The target is a KTSC domain-containing protein from Actinomycetes.

Target sequence: MRRRAVESSSVRSVGWSDGTLELEYVNGYVYQYLDVPQPTFAALMAASSIGAYVNEHIKPYYDFRES

Starting nanobody, numbered sequentially: QVQLQESGGGLVQAGGSLTLSCAVSGLTSSTDRIGWFRQAPGKEREFVAAIYWSDGSTYYTDSVKGRFTISRDNAKNTVFLQMNSLKPEDTAVYYCAALLRFYDYDEGRRVGRHYWGQGTQVTVSS

All structures and binding effects here are model predictions, and experiments could disagree.

## Step 1: L99V, G112L

The L99V, G112L variant is predicted to bind far less tightly than the starting design, our first running best. Both swaps sit in the binder's CDR3 loop, where L99 rests against target F64 and G112 forms a backbone-to-backbone hydrogen bond with that same strand residue. The variant has no reliable pose, perhaps because leucine crowds the close approach of the two backbones.

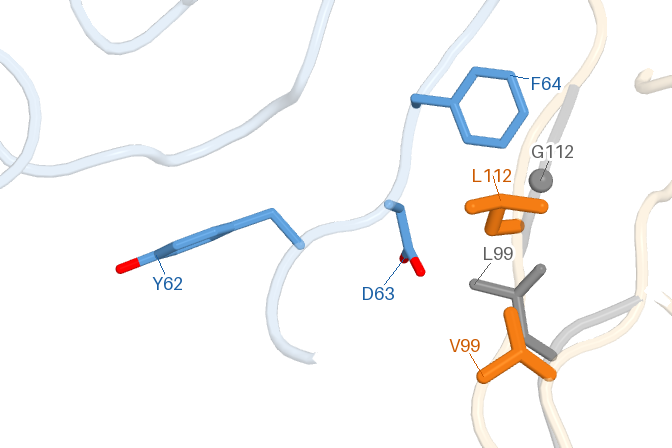
G112L and L99V near target Y62, D63 and F64, with old side chains gray, new ones orange and target residues blue. Only one of the repeated predictions is pictured each time, with dashes for its possible hydrogen bonds; a bond that most other predictions lack is treated as absent in the text.

## Step 2: L99M, R109W, V111M, R113N

Together, L99M, R109W, V111M and R113N greatly weaken predicted binding. Originally, binder R109 and V111 lie against target R65, L99 meets target F64, and R113 grazes target D63. Much of the surface facing this stretch changes at once, and without a dependable pose I can't single out a cause.

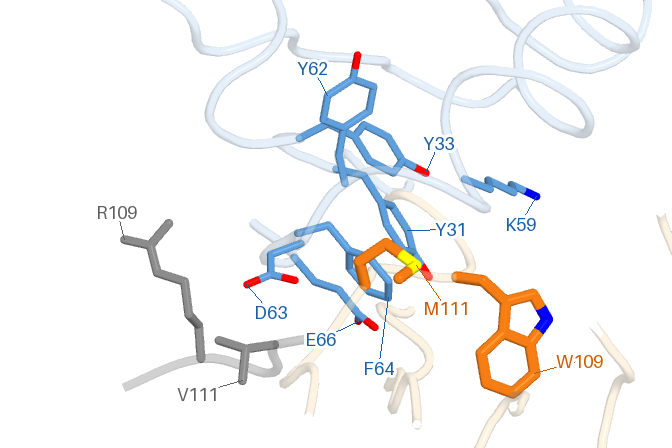
R109W and V111M overlaid on the earlier pose, with target residues including D63, F64 and E66.

## Step 3: L99N

The way I read the prediction, L99N is a loss for binding. Leucine packs against target F64, whereas asparagine hardly reaches it. The aromatic ring probably prefers a hydrophobic neighbor to a polar amide.

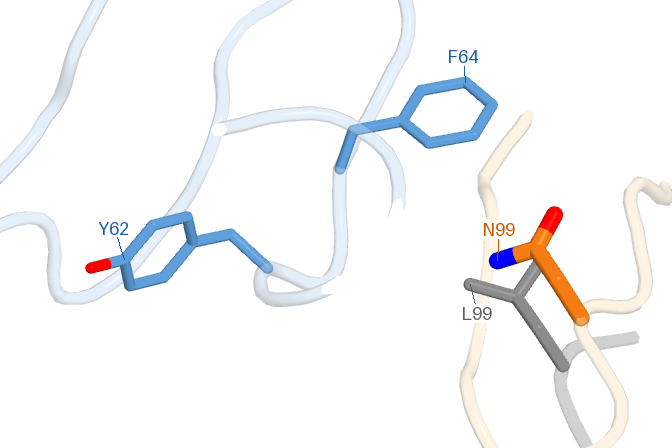
L99N beside target Y62 and F64.

## Step 4: R109L, G112A

Introduce R109L and G112A and you get better predicted binding, so both carry forward. Leucine keeps the packing against target R65, adds target S67, and removes a positive charge that sat close to another. A112 retains the backbone bond to target F64 and now packs against it too. Those gains apparently outweigh the loss of binder R101's hydrogen bond to target Y31 and binder R110's packing with target E66.

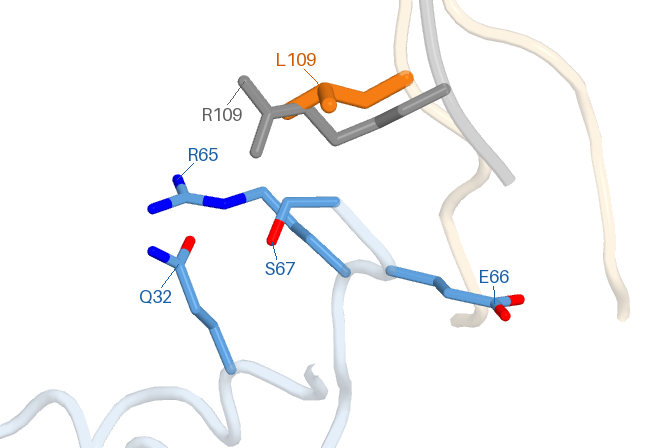
R109L among target Q32, R65, E66 and S67.

## Step 5: L109R, R110Y

The L109R, R110Y variant is expected to bind much less tightly than the running best, and cannot be placed reliably. It restores the positive charge beside target R65 and removes the one that formed a salt bridge with target E66. Either could hurt.

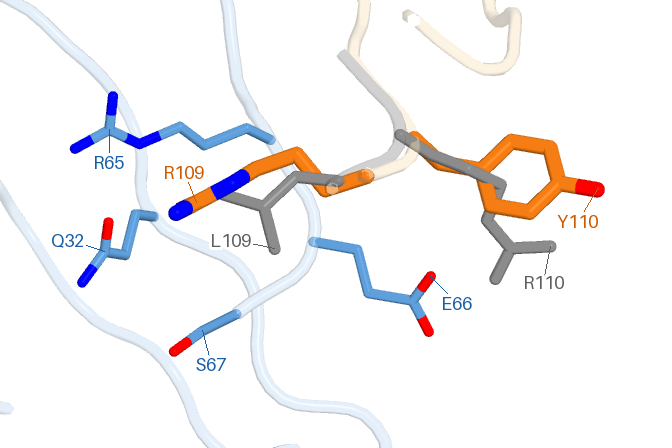
L109R and R110Y near target R65, E66 and S67.

## Step 6: R101K, L109H, R110S, A112R

Combining R101K, L109H, R110S and A112R sharply weakens modelled binding, leaving no trustworthy pose. Serine cannot keep the salt bridge to target E66, and arginine may not fit where alanine met target F64.

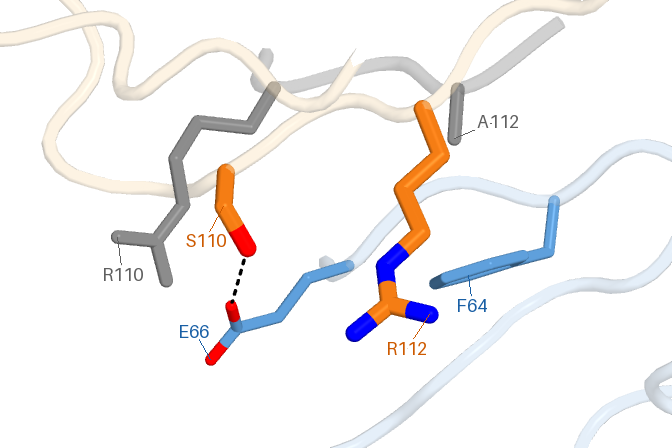
A112R and R110S beside target F64 and E66.

## Step 7: R101L, A112Y, R113H, H114L

As I see it, R101L, A112Y, R113H and H114L add up to a large predicted loss. Binder H114 hydrogen-bonds to target D63 and the backbone of target P60 while leaning on target Y62. Leucine's side chain cannot hydrogen-bond, and tyrosine adds bulk at 112. Both are suspects, though the variant's placement is too uncertain to tell.

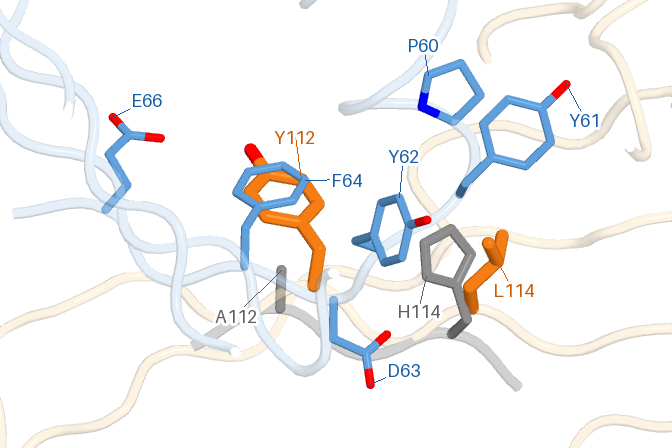
H114L and A112Y with target P60 through F64 and E66.

## Step 8: L109R

Make L109R alone and you get a steep decline in predicted binding, with no settled pose. This isolates position 109: with A112 present, leucine is much preferred, plausibly because it covers target R65 and S67 without charge repulsion.

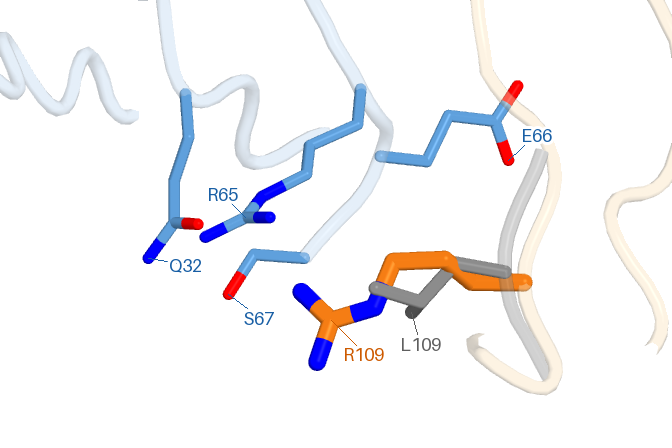
L109R near target Q32, R65, E66 and S67.

## Step 9: L99F, L109R, R110N, A112G

The L99F, L109R, R110N, A112G variant is predicted to bind more tightly and becomes the running best. F99 takes over the packing against target F64. N110 keeps the backbone bond to target E66, trading the salt bridge for a hydrogen bond and packing. Binder R101 regains its bond to target Y31, and H114 now touches target Y61.

Positions 109 and 112 revert, leaving only L99F and R110N relative to the start. R109 again sits by the like charge of target R65, so its cost seems to depend on the surrounding residues.

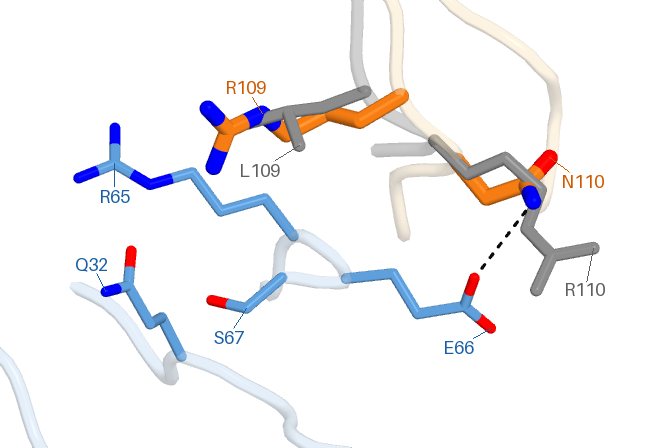
L109R and R110N beside target R65, E66 and S67.

## Step 10: G112Y, H114F

G112Y with H114F weakens computed binding severely, and no convincing pose emerges. Phenylalanine offers a ring but lacks histidine's hydrogen-bonding nitrogens for the region around target P60 and D63. Tyrosine may also obstruct the backbone pairing with target F64.

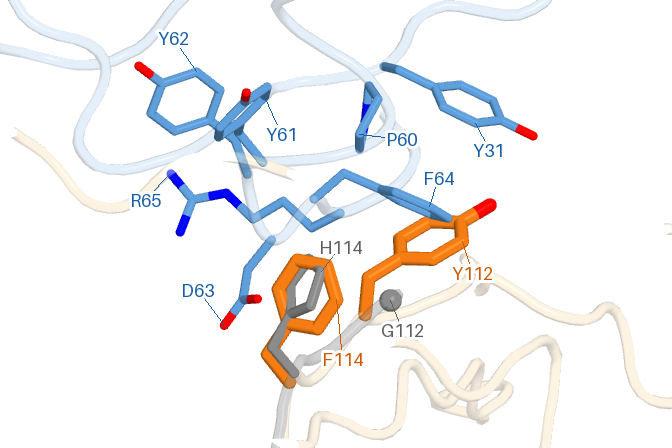
H114F and G112Y overlaid on the earlier pose, near target P60 through R65.

## Step 11: R109H, G112I

To my eye, R109H plus G112I is a major loss in predicted binding. Histidine should ease repulsion with target R65, so I suspect the branched isoleucine next to target F64, but there is no dependable pose to check.

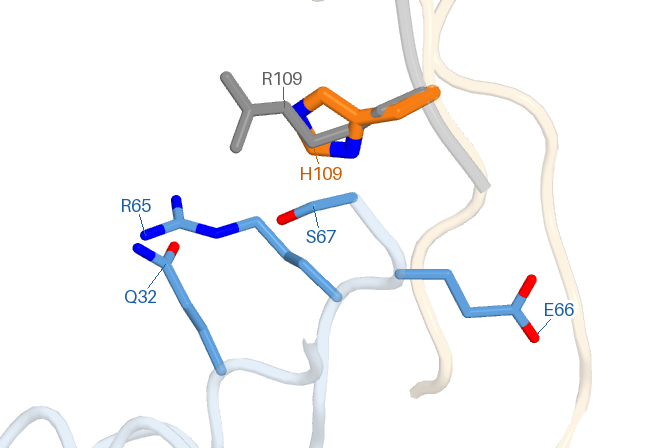
R109H with target Q32, R65, E66 and S67.

## Step 12: R109K, N110S, G112W, R113N

Put in R109K, N110S, G112W and R113N and predicted binding drops a long way. The old residues line target D63 through E66, while the new contacts are unresolved. Tryptophan in glycine's place is the most drastic change, though it isn't tested alone.

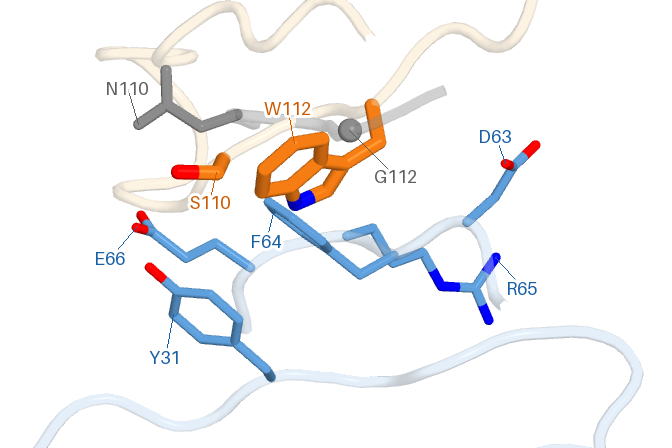
G112W and N110S overlaid on the earlier pose, near target D63 through E66.

## Step 13: F99L, N110S

The F99L, N110S variant is modelled as binding far less tightly than the running best. Leucine still meets target F64, and serine keeps the backbone bond and packing with target E66, but asparagine's additional hydrogen bond disappears. Binder H114 also loses target Y61. New salt bridges, from binder R101 to target E66 and binder E107 to target R65, evidently don't compensate.

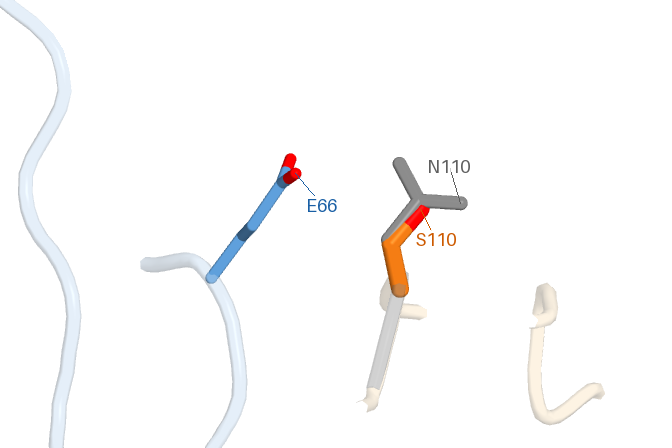
N110S beside target E66.

## Step 14: R33N, R101H, G112D, R113F

R33N, R101H, G112D and R113F together greatly weaken expected binding, with no clear pose. Binder R33, in CDR1, hydrogen-bonds to the backbone of target K59, and R101 to target Y31. Shorter replacements may fail to reach, while aspartate would bring a charge beside hydrophobic target F64.

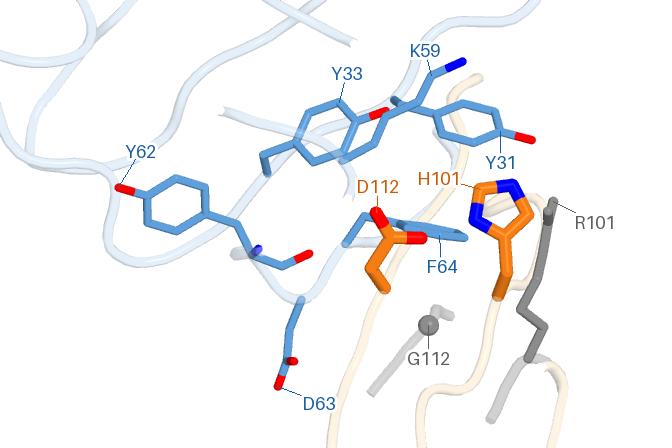
R101H and G112D overlaid on the earlier pose, with target residues including Y31, K59 and F64.

## Step 15: S54R, R101I, R109P, N110P

I read S54R, R101I, R109P and N110P as a heavy predicted loss. Binder S54, in CDR2, has no consistent target contact, but N110 pairs its backbone with target E66. Proline lacks an amide hydrogen and restricts the backbone, which might explain why no reliable pose appears.

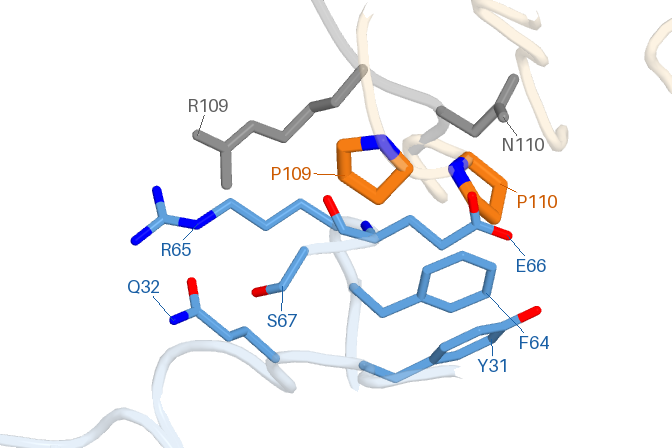
R109P and N110P overlaid on the earlier pose, near target F64 through S67.

## Step 16: R33L, G112L

Introduce R33L and G112L and the result is a sharp fall in computed binding, with the placement uncertain. Leucine cannot reproduce arginine's hydrogen bond to the backbone of target K59, and bulk at 112 may again crowd target F64.

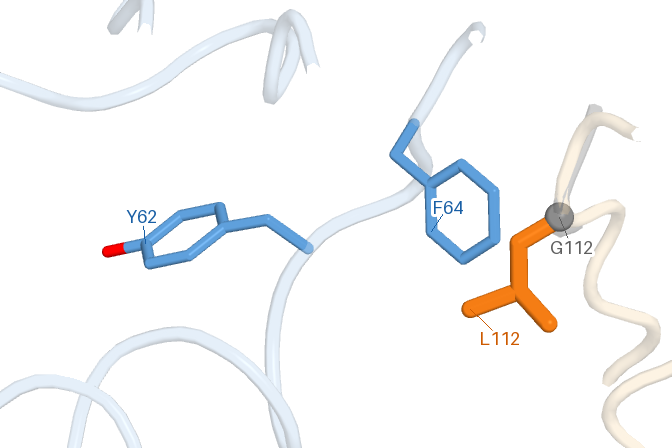
G112L overlaid on the earlier pose, beside target Y62 and F64.

## Step 17: F99L

The F99L variant is predicted to bind less tightly than the running best. Either residue contacts target F64, but with leucine, binder H114 loses its bond to target P60 and its packing with target Y61. Binder D62 also approaches the like charge of target E56, although binder E107 gains a salt bridge to target R65. The larger ring may seat the whole loop better. Step 13's deeper loss suggests that N110 contributes too.

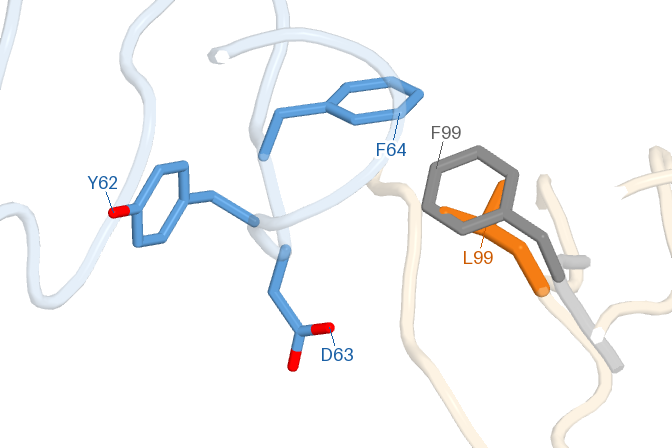
F99L near target Y62, D63 and F64.

## Step 18: R101V

R101V strengthens predicted binding and joins the running best. This CDR3 position gives up its hydrogen bond to target Y31 and keeps its packing against target F64. No new contact explains the gain, though a compact hydrophobic side chain may be cheaper to bury than a flexible, charged one.

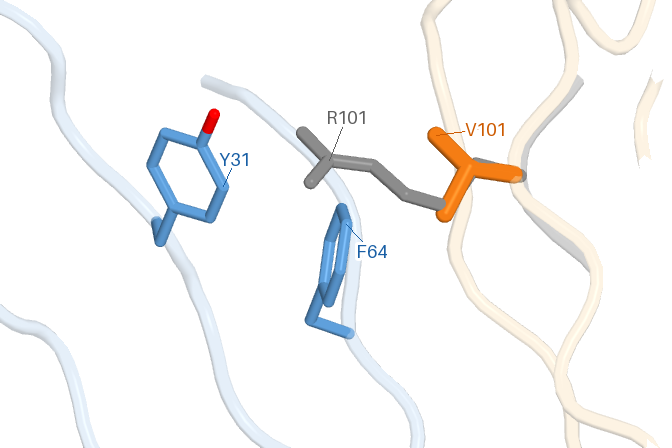
R101V with target Y31 and F64.

## Step 19: W53M, R109F, N110P, R113K

My take is that W53M, R109F, N110P and R113K are a large loss for modelled binding. Binder W53, in CDR2, has no lasting target contact, and R113K preserves the charge beside target D63. Proline could disrupt the hydrogen bonds to target E66, but without a credible pose that remains a guess.

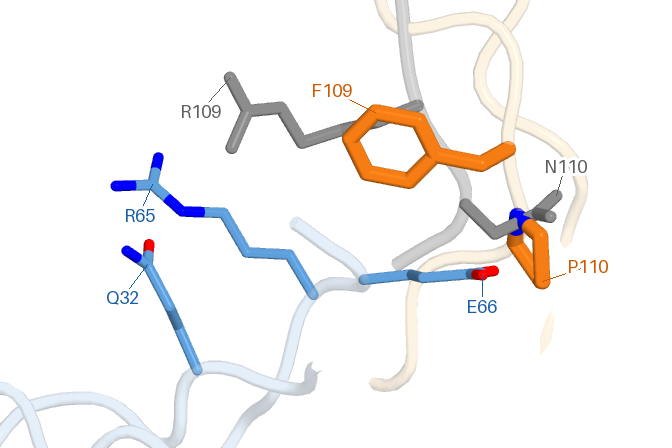
R109F and N110P near target Q32, R65 and E66.

## What this target wants

The overall best design carries L99F, R101V and R110N: QVQLQESGGGLVQAGGSLTLSCAVSGLTSSTDRIGWFRQAPGKEREFVAAIYWSDGSTYYTDSVKGRFTISRDNAKNTVFLQMNSLKPEDTAVYYCAAFLVFYDYDEGRNVGRHYWGQGTQVTVSS

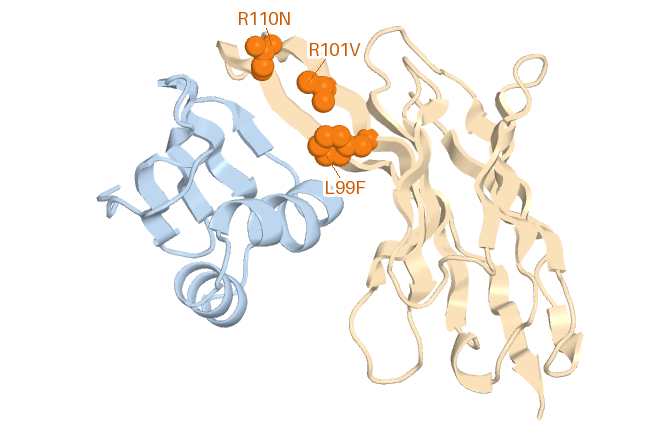
The final complex, with the target pale blue, the binder pale orange and side chains changed from the start as orange spheres.

This design is predicted to bind far better than the start, with moderate confidence in its interface. The predictions favor a CDR3 that pairs with the target's strand, binder 110 to target E66 and binder 112 to target F64. They favor hydrophobic side chains around target F64, specifically phenylalanine at 99 and valine at 101, and probably a hydrogen-bonding asparagine at 110.

Binder H114 engages target P60 through D63, R33 reaches target K59, and framework F37 and F47 cover target Y61, though none is tested alone. At 109, leucine is favored alongside A112, while arginine is tolerated in the best design, which has G112.

The predictions argue against a polar residue at 99 and, from combined swaps only, against proline at 110, replacing R33 or H114, or anything larger than alanine at 112.